Interviewer: The target is chorismate mutase, with this sequence: MSETPNPEEMSLEELRREIEDIDREIVELIARRTYVADTVAAVKDERDLPTTDEGQEERVMERAGENAEQFDVDANLVKAIFRLLIELNKVEQRESR

The starting binder is: SRRRERLELVADAIQALLALFSGEISDEELAEAFEEKAALAEETGLQEFFDRFAEIVRELRER

Structure prediction before any mutation:
Amino acid sequence: MSETPNPEEMSLEELRREIEDIDREIVELIARRTYVADTVAAVKDERDLPTTDEGQEERVMERAGENAEQFDVDANLVKAIFRLLIELNKVEQRESR
Amino acid sequence: SRRRERLELVADAIQALLALFSGEISDEELAEAFEEKAALAEETGLQEFFDRFAEIVRELRER
Repeated sequence: MSETPNPEEMSLEELRREIEDIDREIVELIARRTYVADTVAAVKDERDLPTTDEGQEERVMERAGENAEQFDVDANLVKAIFRLLIELNKVEQRESR
Repeated sequence: SRRRERLELVADAIQALLALFSGEISDEELAEAFEEKAALAEETGLQEFFDRFAEIVRELRER
């Protein structure tokens, strides 16, 4: 029912609104991902595990590249975005201690 | 709030990356945008990251 219309059939105004909605969803997902990462950090803290886990960060970056290819998006763009998200999580975790 | 401000800075940084990869801005314009983001960030770790992020992106694109 509430399906995204085919972009080739949308007016310019409808396309602009669609982009605005997508942008809002991106921010919502960033916030949600950050919250989940904070929860992971709390669990690590309870278990005396280090905050930074380079092996896990590498897996996140590898998955970002794989997902980028799956969705036909530039892998370097997606990796740059996920590098930002990882660094945001580190800042949030330091501030919550 | 500081958390909201950090999210907004990162969202703005993502928009700058989109502009770079679409050809709308240059590598130098991205670096300037990230330097501005660094000046707005209150946390030292985020400031340092934004200051160096344009170089990180350049390295990723060269691979």

Designer: Every structure and binding effect here is computed rather than measured.

Interviewer: Assume F21H, F50L and I56V are introduced into the binder. Is binding predicted to drop?

Designer: No, it's predicted to stay about level, so the starting design remains the running best. Histidine at 21 keeps phenylalanine's contacts with target D74 and L77 but loses N76. V56 newly meets target A80 and R83, while position 50 contributes little either way. Binder L60 loses a backbone hydrogen bond to target N76, so gains and losses may cancel.

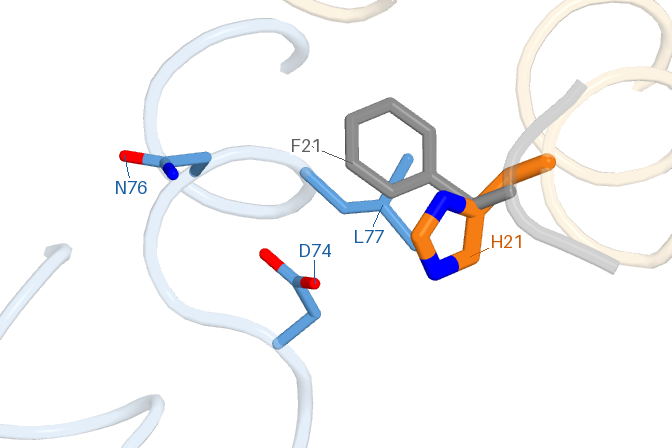
F21H beside target D74, N76 and L77, with the old side chain gray, the new one orange and target residues blue. In every panel, a dashed line is a polar contact in that particular model; the discussion ignores those that don't recur across predictions.

Interviewer: Which direction does binding move with R4E, F21H and R61A?

Designer: Sharply downward in the prediction. The variant can't be placed reliably on the target. Neither arginine has much contact beforehand, so the contacts don't explain the fall.

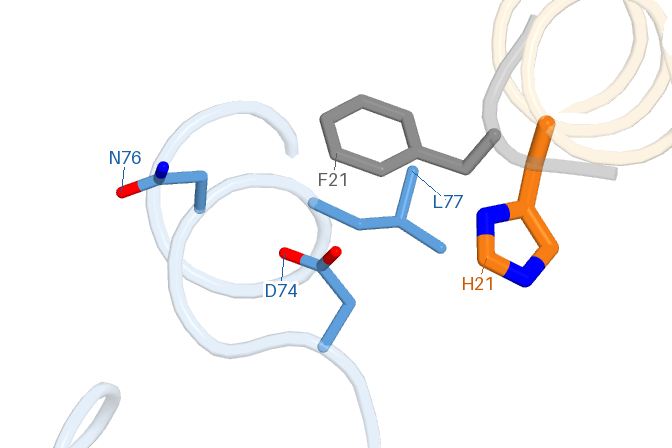
F21H with target D74, N76 and L77.

Interviewer: Before I put R3L and L60R on the order sheet, do they hurt binding?

Designer: Yes, predicted binding suffers badly, and no dependable bound arrangement emerges. Binder R3 originally forms salt bridges with target D38 and E92, while L60 rests against target N76, K79 and A80. Disturbing either patch could be responsible.

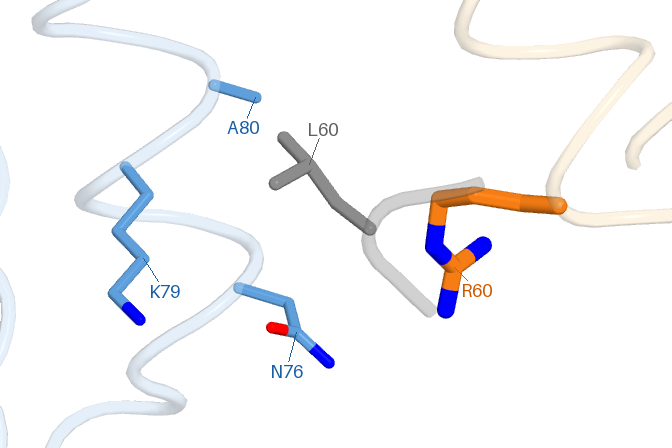
L60R laid onto the earlier design's pose, near target N76, K79 and A80.

Interviewer: Assume Q15F and L18I go in. Is binding predicted to drop?

Designer: No, it's predicted to rise, and this becomes the running best. On the binder's first helix, Q15 only grazes target D23, whereas phenylalanine lies against D23, I26 and V27. I18 has less contact with target L77 than leucine does. Covering hydrophobic surface with the ring plausibly helps, though the edits arrive together.

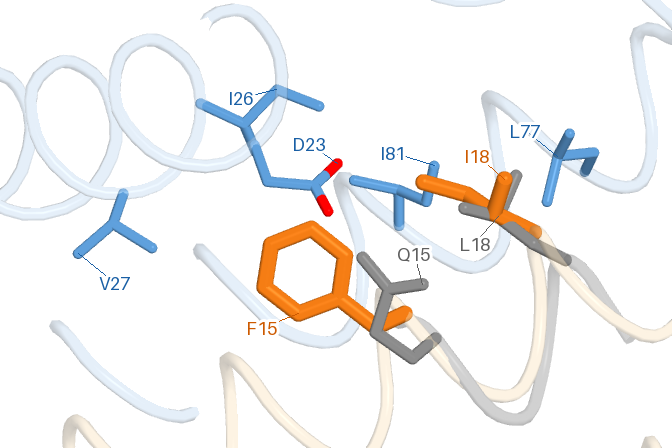
Q15F and L18I with target D23, I26, V27, L77 and I81.

Interviewer: Which way does binding move with F15I?

Designer: Downward, as modelled. Isoleucine keeps target D23 but loses I26 and V27. Being hydrophobic apparently isn't enough without the ring's reach.

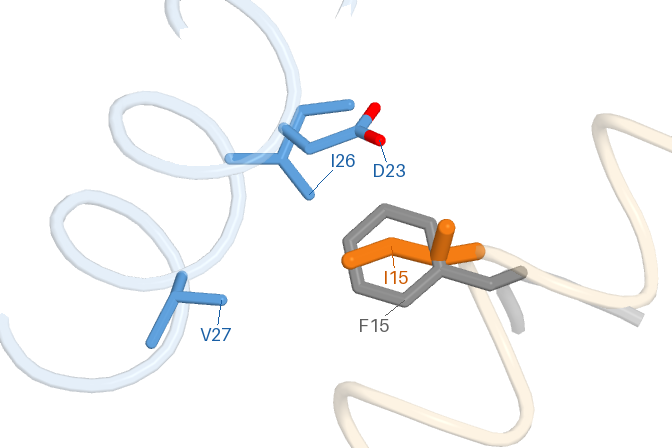
F15I with target D23, I26 and V27.

Interviewer: Before I order E8Q, does it hurt?

Designer: No, it's predicted to be essentially neutral, and it isn't kept. Neither side chain at this first-helix position makes lasting contact with the target.

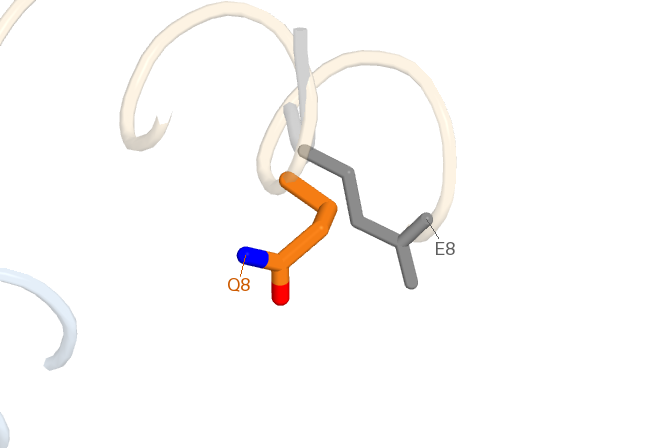
E8Q, with no target residue close enough to draw.

Interviewer: Suppose F15R is introduced. Is binding expected to drop?

Designer: Yes, it's expected to drop. Arginine gives up the ring's contacts with target D23, I26 and V27 and finds no stable replacement. Despite the nearby aspartate, this patch seems to favor hydrophobic coverage over positive charge.

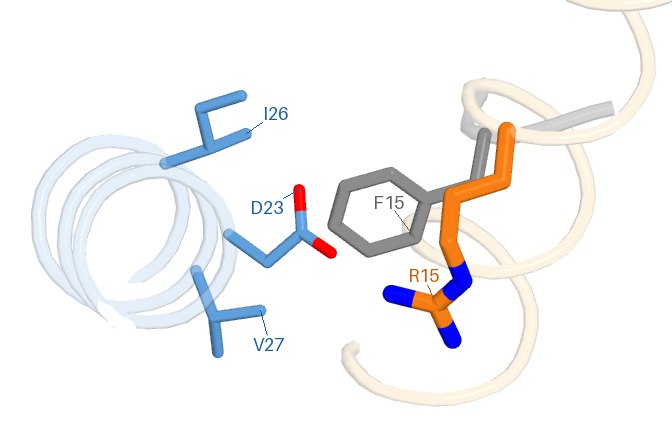
F15R with target D23, I26 and V27.

Interviewer: Where does binding go with R2M, A11V and F53Y?

Designer: Nowhere much; the prediction stays flat and the running best stands. V11 sits more fully against target I30 than alanine does, M2 loses arginine's faint contact with target E95, and either ring at 53 meets target L84.

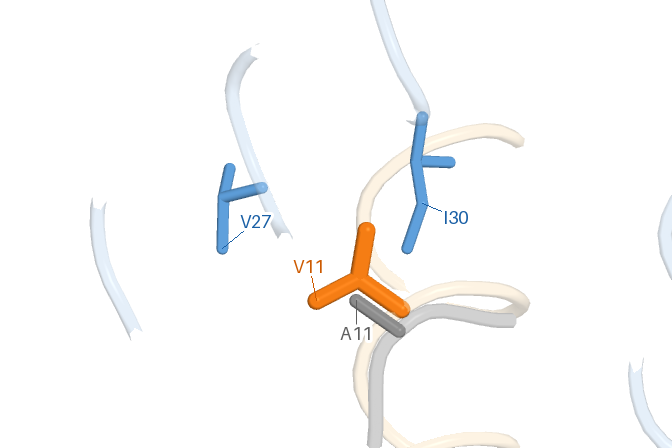
A11V with target V27 and I30.

Interviewer: Before V10Y and F49H go on the order sheet, do they hurt?

Designer: Yes, computed binding suffers. Tyrosine keeps valine's contact with target L88 and adds L84 and E87, the very residues that position 49, on the binder's third helix, abandons for target V91. Binder R6 and L46 lose that valine. The tyrosine may crowd its neighbors, or histidine may replace phenylalanine poorly.

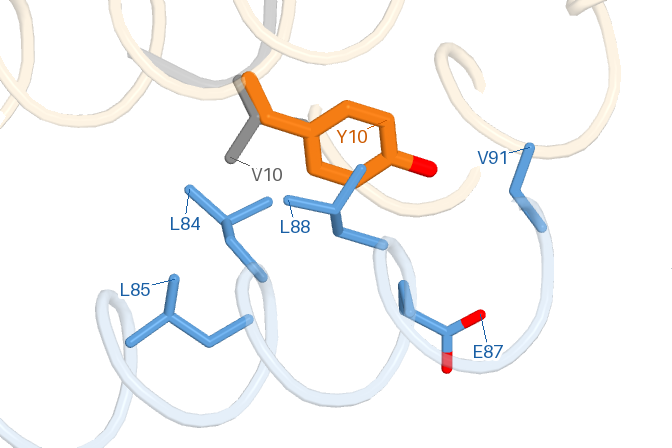
V10Y with target L84, L85, E87, L88 and V91.

Interviewer: Assume V10A, F21H and D27E are introduced. Is binding predicted to drop?

Designer: No, it's predicted to rise, and all three join the running best. A10 still reaches target L88. H21 loses target N76 but hydrogen-bonds to D74, which phenylalanine's ring cannot do. Position 27, on the binder's second helix, stays out of the interface. The new bond may help, but F21H also appears in a neutral variant and a much poorer one, so it can't take sole credit.

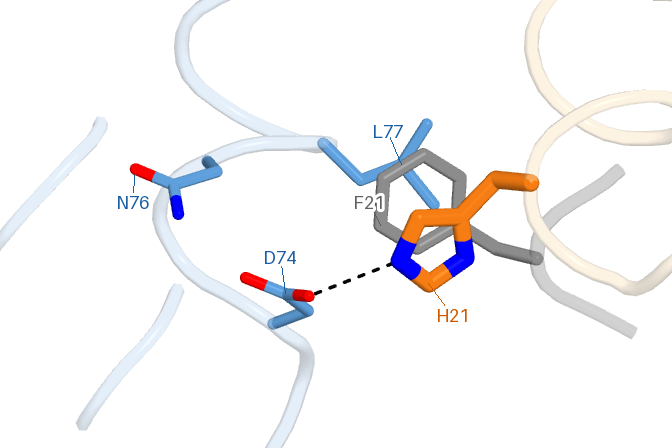
F21H near target D74, N76 and L77.

Interviewer: Which direction does binding move with F15R and I18L?

Designer: Steeply downward, by prediction. Arginine now forms a salt bridge with target D23 but again loses I26 and V27. L18 adds target L77 while keeping I81, and binder H21 and E59 lose their polar links to target D74 and R83. The new charge pair apparently can't cover those losses.

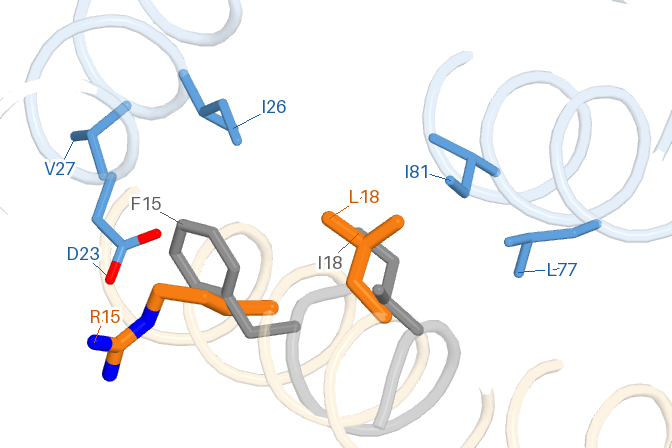
F15R and I18L with target D23, I26, V27, L77 and I81.

Interviewer: Before I order L17P and I18A, do they hurt binding?

Designer: Yes, severely in the prediction, which can't settle on a placement for the binder. In the running best, L17 contacts target A80 and L84, and I18 meets target I81. Proline probably disrupts the first helix, while alanine removes hydrophobic bulk.

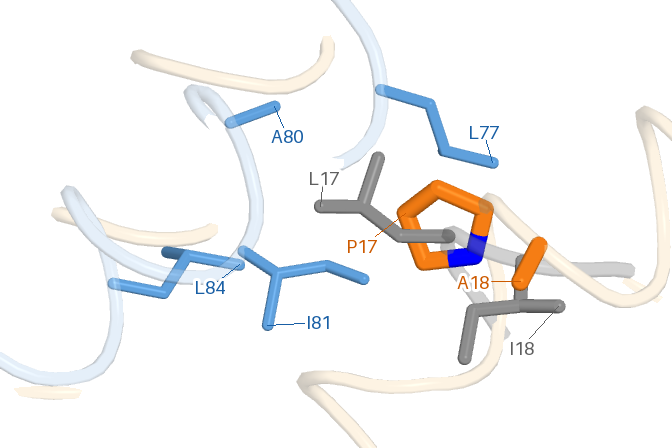
L17P and I18A with target L77, A80, I81 and L84.

Interviewer: Assume R3L comes alone. Is binding predicted to drop?

Designer: Yes, it's predicted to drop. Arginine's salt bridges with target D38 and E92 disappear, and leucine only brushes those residues and T34. This acidic patch seems to want a positive partner.

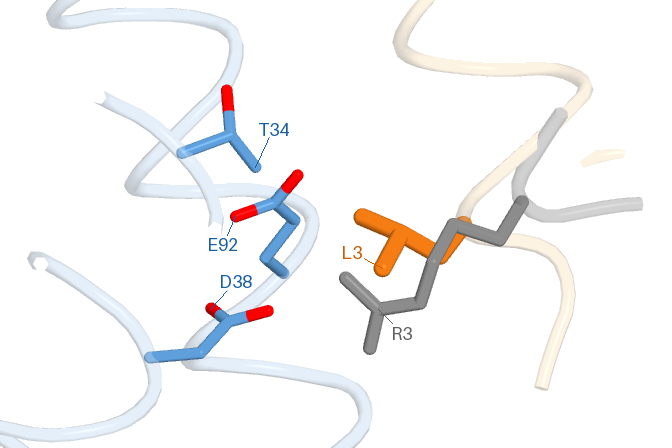
R3L with target T34, D38 and E92.

Interviewer: Which way does binding move with F49D?

Designer: Far downward, as computed. Phenylalanine covers target L84, E87 and L88, whereas aspartate just skims V91. The edit removes hydrophobic packing and brings a negative charge toward target E87, both probably costly.

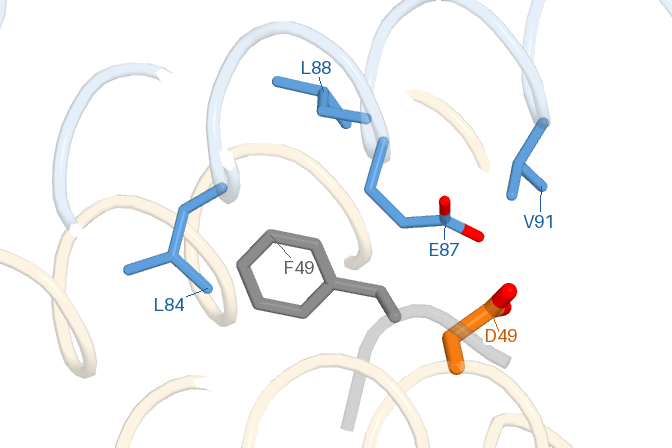
F49D with target L84, E87, L88 and V91.

Interviewer: Before I list L7F, F15R and R63H for ordering, do they hurt?

Designer: Yes, predicted binding suffers greatly. Position 7 shifts from target A31 and T34 to V27, I30 and A31. R15 retains only a glancing contact with target V27, and position 63 remains marginal. Losing the ring at 15 is a likely contributor, since F15R is unfavorable alone.

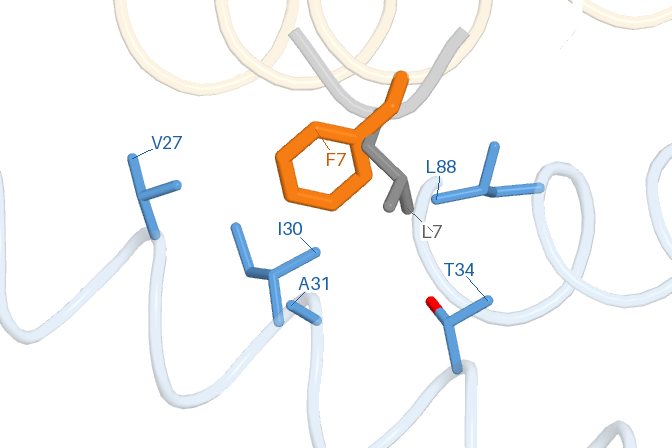
L7F with target V27, I30, A31, T34 and L88.

Interviewer: Suppose L7N is introduced. Is binding predicted to drop?

Designer: No, it's predicted to rise, giving a new running best. Asparagine keeps leucine's contacts with target A31 and T34 and adds a hydrogen bond to T34. Nearby, binder R6 gains a salt bridge with target D38 while binder R3 loses one with target E92. A compact side chain may fit better beside the threonine.

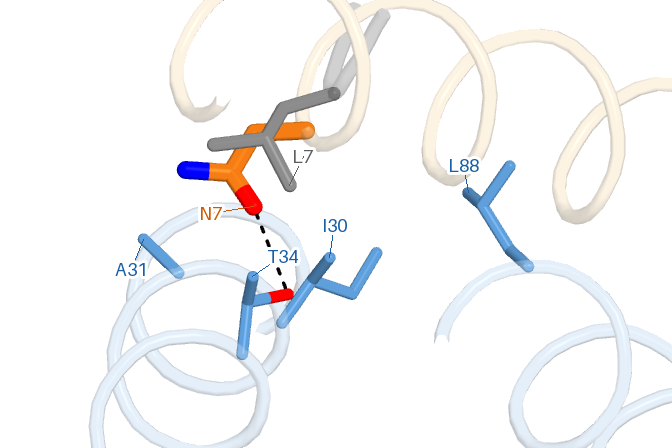
L7N with target I30, A31, T34 and L88.

Interviewer: Where does binding go with I14F, F49Y and F53Y?

Designer: A long way down in the prediction. F14 trades target L85 for I26 while keeping I30 and I81. Y49 loses target E87, and Y53 keeps target L84. Extra bulk or a buried hydroxyl could spoil the fit, but no edit is isolated.

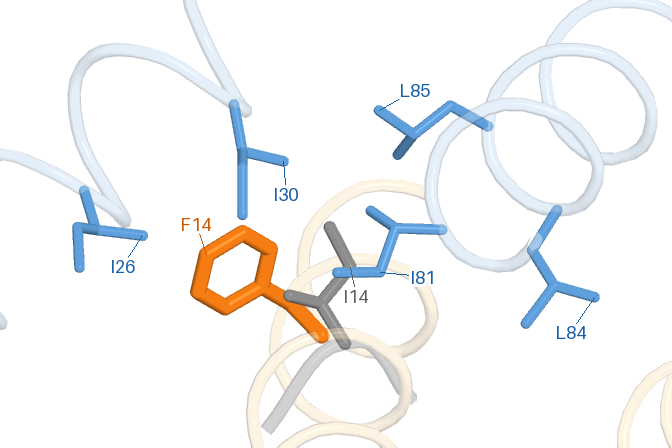
I14F with target I26, I30, I81, L84 and L85.

Interviewer: Before I put L46M on the order sheet, does it hurt?

Designer: No, it's actually predicted to help, and it joins the running best. Leucine, on the third helix, touches only target V91; methionine reaches L88 too. Its longer, flexible chain plausibly fills this hydrophobic spot better. Binder R3 also regains its salt bridge with target E92.

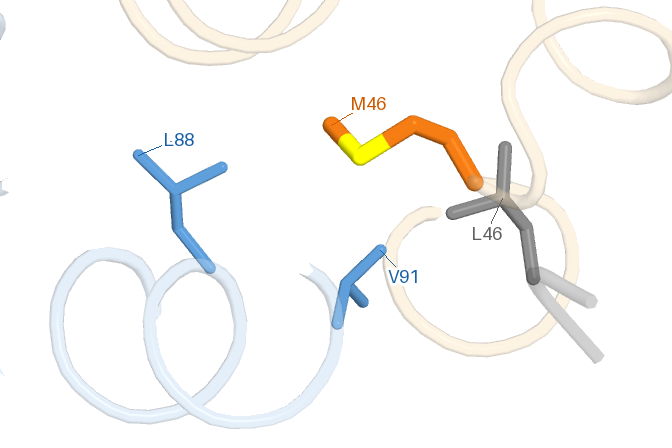
L46M with target L88 and V91.

Interviewer: Assume N7V is introduced. Is binding predicted to drop?

Designer: No, it's predicted to stay about level, so N7 remains. Valine exchanges the hydrogen bond to target T34 for packing against I30 and A31. That bond therefore seems replaceable, and compactness may be what these two side chains share.

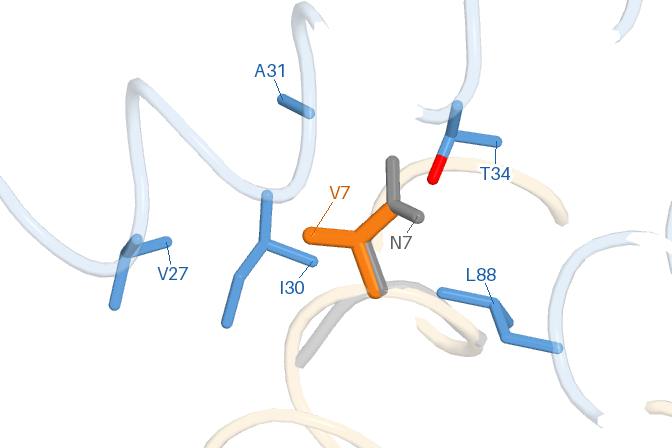
N7V with target V27, I30, A31, T34 and L88.

Interviewer: Which design is best overall?

Designer: The one carrying L7N, V10A, Q15F, L18I, F21H, D27E and L46M. It has a confidently modelled interface and is predicted to bind far better than the start.

Its sequence is: SRRRERNELAADAIFALIALHSGEISEEELAEAFEEKAALAEETGMQEFFDRFAEIVRELRER

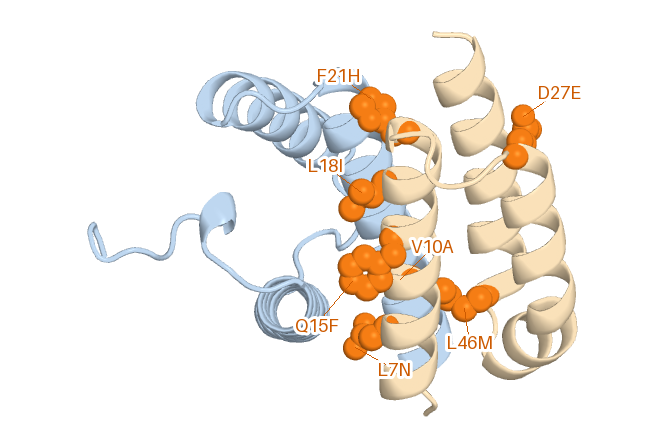
The whole final complex, with the target pale blue, the binder pale orange and side chains that differ from the start as orange spheres.

Interviewer: What does this target want from a binder?

Designer: The predictions favor a hydrophobic face built from two helices. On the first, I14, L17 and I18 gather around target I81, and an aromatic ring at 15 reaches target I26 and V27. On the third, F49 covers target L84, E87 and L88, and a flexible methionine at 46 spans target L88 and V91.

Around that face, they favor arginine at 3 for target D38 and E92, and a compact residue at 7. Alanine at 10 and a histidine at 21 bonding to target D74 are supported only in combination.

They disfavor isoleucine or arginine at 15, aspartate at 49 and leucine at 3. Less certainly, because other edits come along, they also argue against proline at 17, large rings at 10 or 14, and arginine at 60.